The surface this binder covers combines an exposed β-strand near the target's N-terminus with the end of a helix and the loop that follows it. The target is a ParE-like toxin domain-containing protein from Acidobacteriota, and its partner is a 94-residue minibinder. All structures and outcomes here are model predictions, and none has been tested experimentally.

Target sequence: MNRLRSFLTPGFRKLYGELPEHVQRQADEKYRLFRENPFHPPLEFQTKGKVWTVAIGRSYRAIARRIDDELHWVWTGSHEAYNSILKRFK

Starting binder: NNNPPNEIDASELLEKLMAMFKAEFDGGASPKIILSVLKQISRAVRYLDLTQEDLQKALALMKKYKGKGSDSADVRQSIKDIIALTEAKLKAMQ

Folding the sequences together gives this model.
């Protein structure tokens, strides 16, 4: 299996819908870049303990859980909320 | 059967990154640009599910460019590190 697959969970979709509209557009742009190359430096795609994270602009983040070759995107929100939430994914 | 927009082909991505490295290195790009591409290759080798053939191609390319040398110590070290990583991955597959 040579593919890395992303899945957007219902919880992620709800949180995405709660983002400011301009942040939703930034998230859409970052997701397009991710599909071309997840290691593109501005994405800051990196592990944090048991999860993977990406940057959405300067002030927002998204979090995925990785299971084998699957990334399950479970959360998105402000960078301030992100610092608090990371402890729950340990 | 078609590649869904949420899938990344690991072999195809690695091939693109290797082509970028070759073009930037041979074109005399700055060490900063070359190191950025090398970091992306390193992360692809470390984190993607690559075939033995993919890893063998990456290893061969890195060894070729190690032989060409570089005035940048960071570039030289990055190439050596990717060779070591790729060799370790290949050994683990045996």
């Amino acid at each position: 299996m040579n593919r890395l697959r992303s899945f957007l969970t219902p919880g992620f979709r709800k949180l995405y819908g709660e983002l400011p509209e301009h942040v939703q557009r930034q998230a859409d742009e970052k997701y397009r870049l991710f599909r071309e190359n997840p290691f593109h430096p501005p994405l800051e795609f990196q592990t944090k303990g048991k999860v993977w994270t990406v940057a959405i602009g300067r002030s927002y983040r998204a979090i995925a859980r990785r299971i084998d070759d699957e990334l399950h995107w479970v959360w998105t929100g402000s960078h301030e909320a992100y610092n608090s939430i990371l402890k729950r994914f340990k | 059967n078609n590649n869904p927009p949420n899938e990344i082909d690991a072999s195809e991505l690695l091939e693109k990154l290797m082509a970028m490295f070759k073009a930037e290195f041979d074109g005399g790009a700055s060490p900063k640009i070359i190191l950025s591409v090398l970091k992306q290759i390193s992360r692809a080798v470390r984190y993607l599910d690559l075939t033995q053939e993919d890893l063998q191609k990456a290893l061969a390319l890195m060894k070729k460019y190690k032989g060409k040398g570089s005035d940048s110590a960071d570039v030289r070290q990055s190439i050596k590190d990717i060779i070591a990583l790729t060799e370790a991955k290949l050994k683990a597959m045996q």

In the starting model, a short binder strand pairs with target Leu4 and Ser6 through backbone hydrogen bonds, while side chains from the binder's first two helices gather around target Phe39. Each mutant is made from the current lead, the best design so far, and replaces it only if it does better.

Variant I8L is predicted to lower affinity. Binder Ile8 sits on the short strand and rests against target Leu4, Phe34, Arg35 and Pro38. Leucine keeps the backbone hydrogen bond to Leu4 but loses touch with Phe34 and Arg35. The two side chains are the same size, so the likely issue is shape, as leucine branches one carbon farther from the backbone.

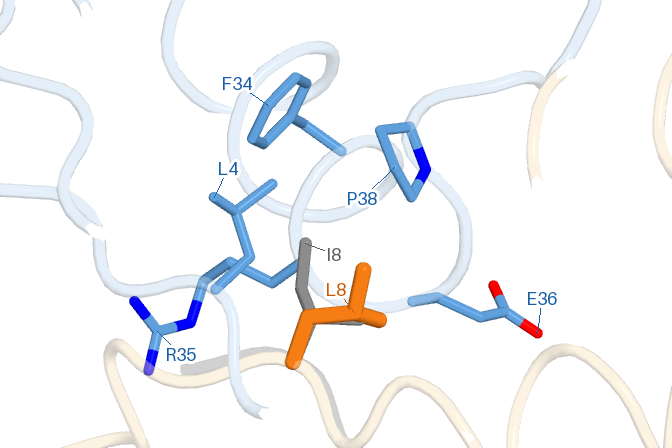
I8L, with the old side chain in gray, the new one in orange, and target residues including Leu4, Phe34 and Pro38 in blue. Only one of the repeated predictions is pictured each time, with dashes for its possible hydrogen bonds; the text goes by what most predictions agree on, which may be fewer bonds.

Once N3W is introduced, the modelled interaction stays about as strong as before. Binder Asn3, in the N-terminal loop, has no lasting partner. Tryptophan lies against target Leu8, Phe12, Ala27, Asp28 and Tyr31, and both it and binder Asn2 hydrogen-bond to Asp28. The contacts do not explain why all this brings no gain, and the change is dropped.

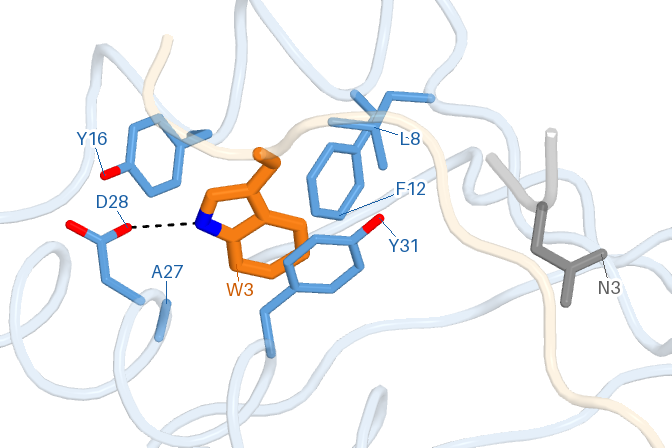
N3W near target Leu8, Phe12, Asp28 and Tyr31, with the old binder laid onto the new pose.

According to the prediction, the R43E mutant binds worse than the current lead. Binder Arg43, on the second helix, leans on target Phe39 and hydrogen-bonds to the backbone of target Phe45. Glutamate keeps only the Phe39 contact. It cannot donate a side-chain hydrogen bond and also reverses the charge, so this mutant alone cannot say which difference matters.

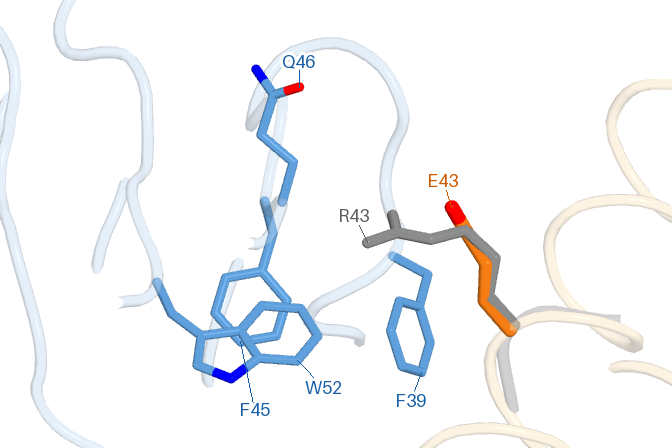
R43E beside target Phe39, Phe45, Gln46 and Trp52.

Carrying I8V, the binder is expected to bind about as well as the current lead. Valine preserves the strand pairing and the contacts with target Arg35 and Pro38, but no longer nestles against Leu4 or Phe34. Nearby, binder Asn6 gains a hydrogen bond to the backbone of target Tyr31. Valine shares isoleucine's β-branched shape, which suits strands and may be why it fares better than leucine. Ile8 stays.

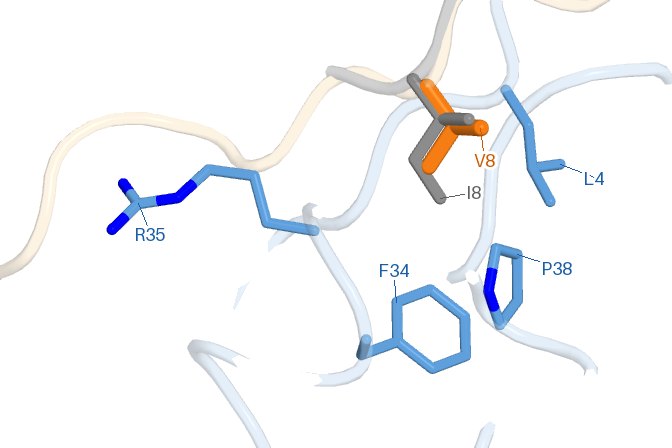
I8V among target Leu4, Phe34, Arg35 and Pro38.

The Q40V substitution sharply reduces predicted affinity. Binder Gln40, on the second helix, hydrogen-bonds to target Asn37 and lies against Phe39. With valine, the model cannot place the binder reliably, so there are no new contacts to read. A short, nonpolar side chain could not make that bond, and β-branching may also unsettle the helix.

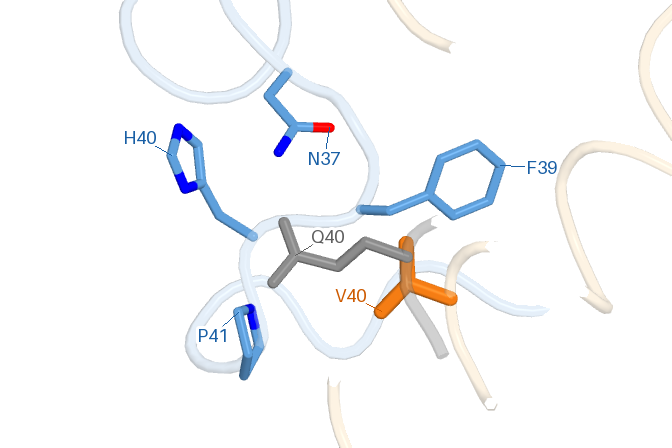
Q40V with target Asn37, Phe39, His40 and Pro41.

Variant D49N is predicted to enhance affinity. Binder Asp49, in the loop after the second helix, only grazes target Asn2. Asparagine hydrogen-bonds to that residue through its backbone and adds a hydrogen bond to target Asp69. Swapping a carboxylate for an amide plausibly turns repulsion between acidic side chains into a favorable pairing. This mutant becomes the current lead.

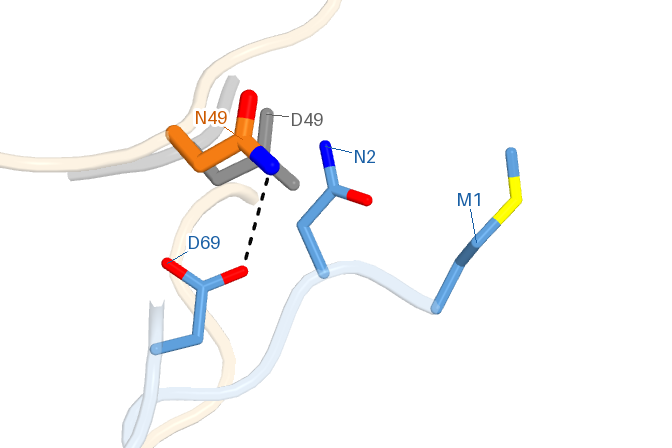
D49N near target Met1, Asn2 and Asp69.

Once R43V is introduced, the computed interaction weakens greatly. Valine still touches target Phe39 but gives up arginine's hydrogen bond to the Phe45 backbone. Glutamate loses that bond at a smaller cost, so something more is probably involved, perhaps valine's poor fit in a helix.

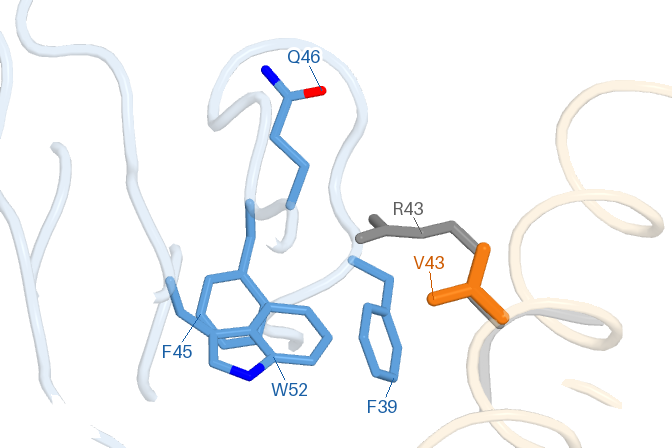
R43V beside target Phe39, Phe45, Gln46 and Trp52.

The model has the R43P mutant binding worse than the current lead. Again the target Phe39 contact survives and the bond to Phe45 goes, while binder Gln40 picks up a contact with target Pro41. Proline usually disturbs a helix more than valine does, yet it costs less here, so helix preference alone cannot account for the order.

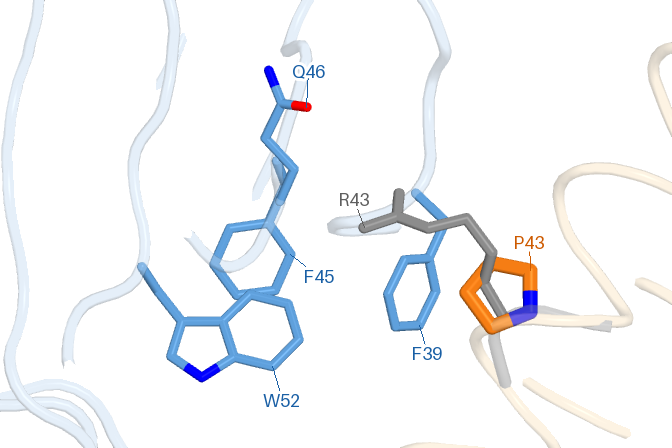
R43P beside target Phe39, Phe45, Gln46 and Trp52.

Carrying A10N, the binder improves on the current lead in predicted binding. Binder Ala10, at the start of the first helix, touches target Asn2 and pairs with its backbone. Asparagine keeps both interactions, reaches target Arg3 and hydrogen-bonds to the backbone of Leu4. Its amide seems to extend the binder's hold along the target strand. Farther off, binder Asn2 gains a hydrogen bond to target Arg13. A10N joins D49N in the current lead.

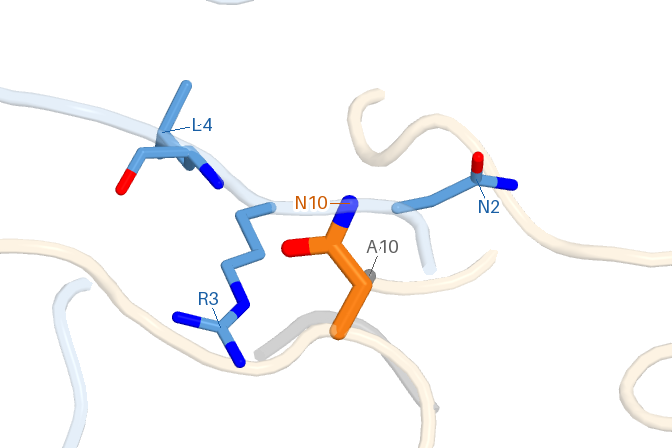
A10N alongside target Asn2, Arg3 and Leu4.

The Y47Q substitution is roughly neutral for computed affinity. Binder Tyr47, at the end of the second helix, rests on target Trp52, and its backbone hydrogen-bonds to Arg66. Glutamine does the same and also meets target Phe39 and Phe45. Other contacts shift both ways, and the losses include the new bonds from binder Asn10 to target Leu4 and from binder Asn2 to target Arg13. Gains and losses may cancel, and Tyr47 stays.

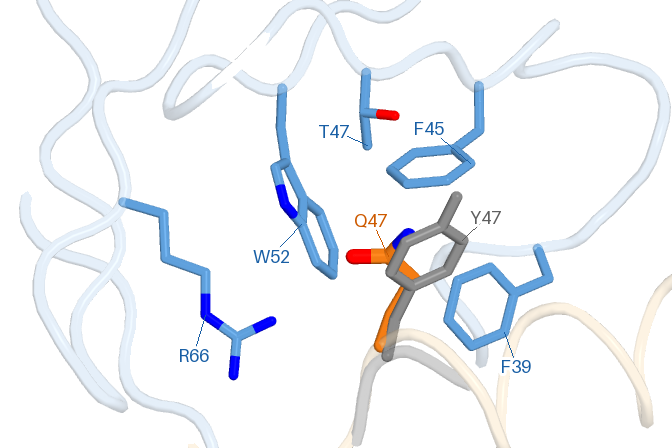
Y47Q among target Phe39, Phe45, Trp52 and Arg66.

Variant S36N comes out of the model with lower affinity. Binder Ser36, on the second helix, just brushes target Pro41, and asparagine finds no stable partner. Binder Asn2 loses its bond to target Arg13, and binder Pro5 leaves target Phe7. The cost may be indirect, since little changes locally.

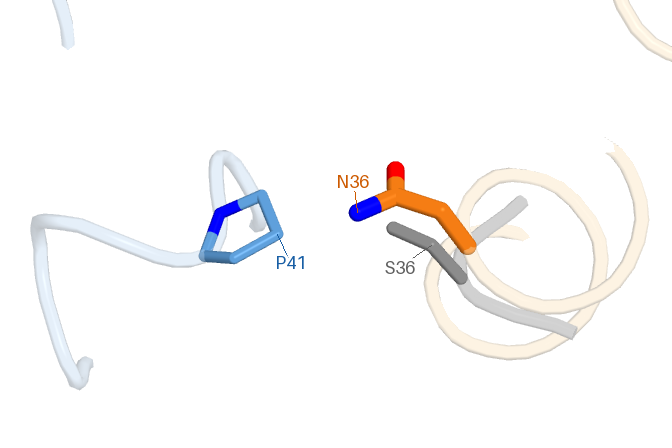
S36N near target Pro41.

With N6G in place, the predicted strength of the interaction is essentially unaltered. Binder Asn6, on the strand, pairs with the backbone of target Ser6 and touches Tyr31 and Arg35. Glycine keeps the pairing and trades that packing for a hydrogen bond from its backbone to Tyr31. The position seems to work mainly through its main chain. The change is not kept.

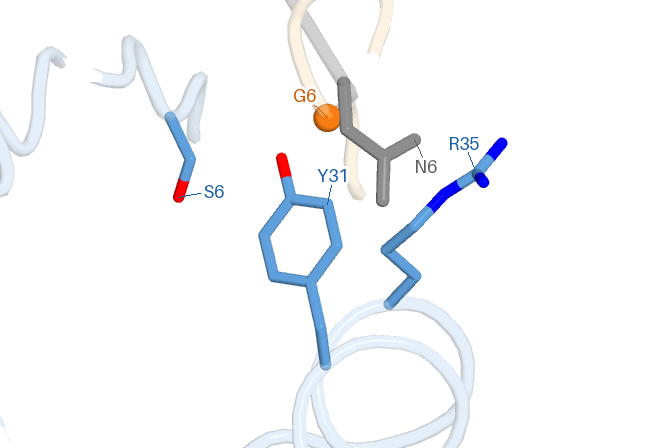
N6G with target Ser6, Tyr31 and Arg35.

According to the prediction, the R43N mutant binds much like the current lead, which therefore stands. Asparagine keeps the target Phe39 contact and loses the bond to Phe45, just as glutamate, valine and proline do. That bond is apparently dispensable, at least with A10N present. A neutral, polar side chain may be easier to accommodate, but the contacts do not show why.

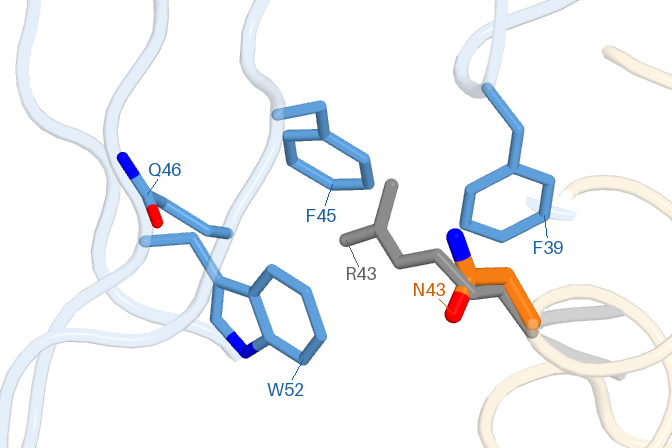
R43N beside target Phe39, Phe45, Gln46 and Trp52.

Carrying E53K, the binder is about unchanged in modelled binding, and the change is set aside. Neither glutamate nor lysine at this third-helix position engages the target, which probably makes the charge reversal harmless. The bond from binder Asn2 to target Arg13 disappears, as it does with Y47Q and R43N, suggesting that it contributes little.

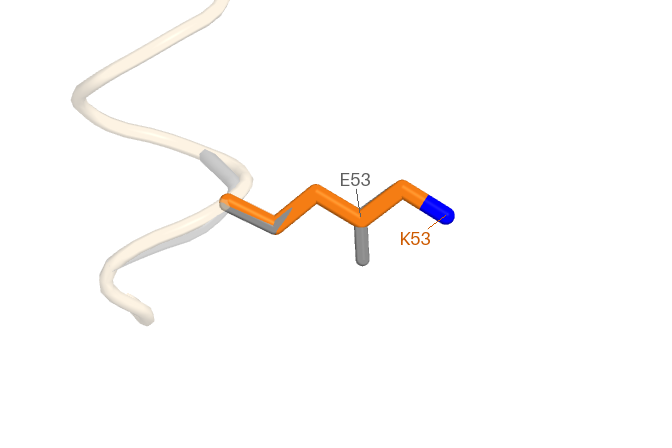
E53K, with no target residue close enough to be drawn.

The V75I substitution leaves expected affinity about where it is. Binder Val75 lies on the fourth helix, away from the target, and isoleucine's extra carbon creates no contact either. The current lead stays.

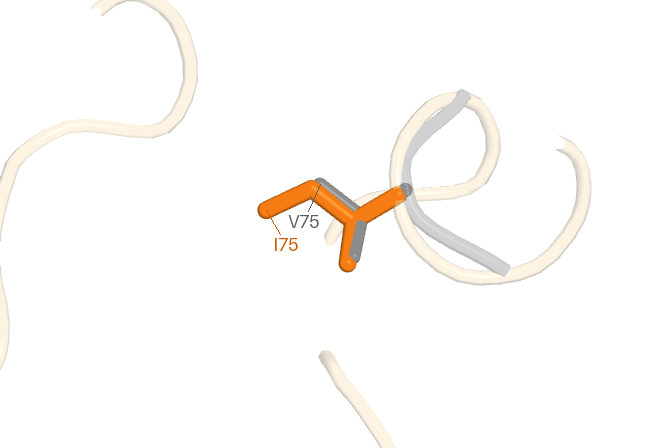
V75I, with no target residue near enough to show.

Variant I8Y is predicted to lower affinity steeply. In the current lead, binder Ile8 fits against target Leu4, Phe34 and Pro38, whereas tyrosine lies on Arg35, Glu36 and Pro38. Its backbone bond to Leu4 is gone, as is the pairing of binder Asn6 with target Ser6, and the binder's N-terminal loop loses contacts too. The ring is probably too bulky for this spot and pries the strands apart.

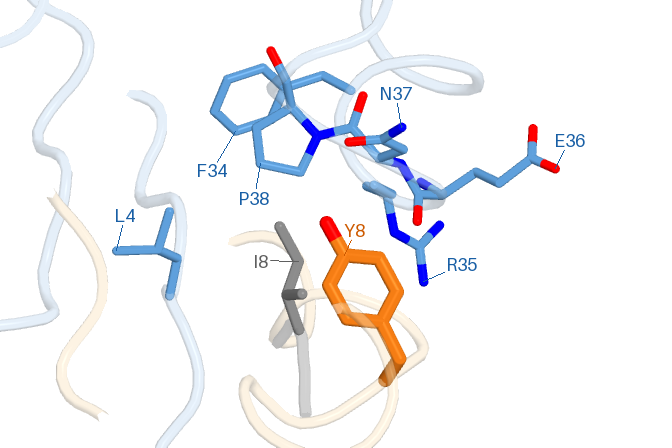
I8Y among target Leu4, Phe34, Arg35, Glu36 and Pro38.

Once L17W is introduced, the modelled interaction weakens severely. Binder Leu17, on the first helix, makes only glancing contact with target Asn37, and the mutant yields no trustworthy bound arrangement. Tryptophan may crowd the interface or the binder's own helices, but there are no contacts to settle the question.

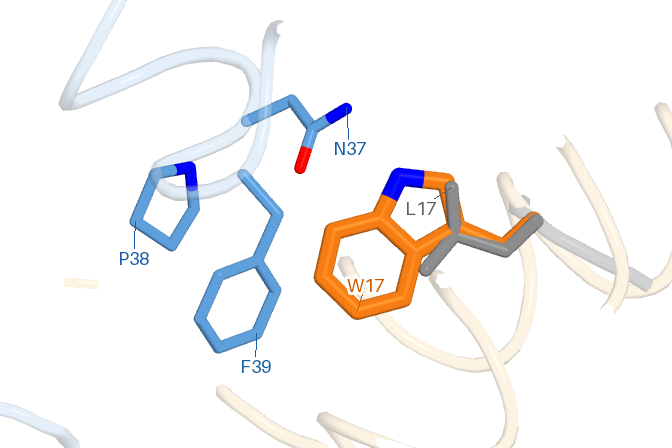
L17W near target Asn37, Pro38 and Phe39.

The best design overall carries D49N and A10N, and it is predicted to bind far better than the starting binder, with a confidently modelled interface.

Final binder: NNNPPNEIDNSELLEKLMAMFKAEFDGGASPKIILSVLKQISRAVRYLNLTQEDLQKALALMKKYKGKGSDSADVRQSIKDIIALTEAKLKAMQ

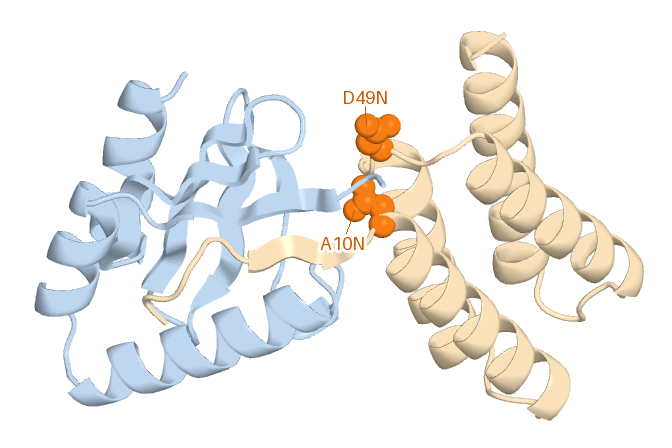
The whole final complex, with the target in pale blue, the binder in pale orange and the side chains changed by A10N and D49N as orange spheres.

For this target, the predictions favor a binder that pairs its backbone with target Asn2, Leu4 and Ser6 and surrounds Phe39. Binder position 8 does best with a compact, β-branched hydrophobic residue, isoleucine or valine, while position 6 can do without a side chain. Asparagine is favored at binder positions 10 and 49, where it reaches the target's Leu4 backbone and Asp69, respectively.

Around target Phe39, the models favor keeping binder Gln40, with arginine or asparagine at position 43 and tyrosine or glutamine at 47. Binder Leu13, Ala44 and Leu48 also give that ring nonpolar neighbors, though no mutant tests them.

The predictions argue against leucine or tyrosine at binder position 8, tryptophan at 17, asparagine at 36, valine at 40, and glutamate, valine or proline at 43. Extra packing from the binder's N-terminal loop and changes away from the interface bring no computed benefit. The predicted gains come from small amides placed beside polar groups on the target.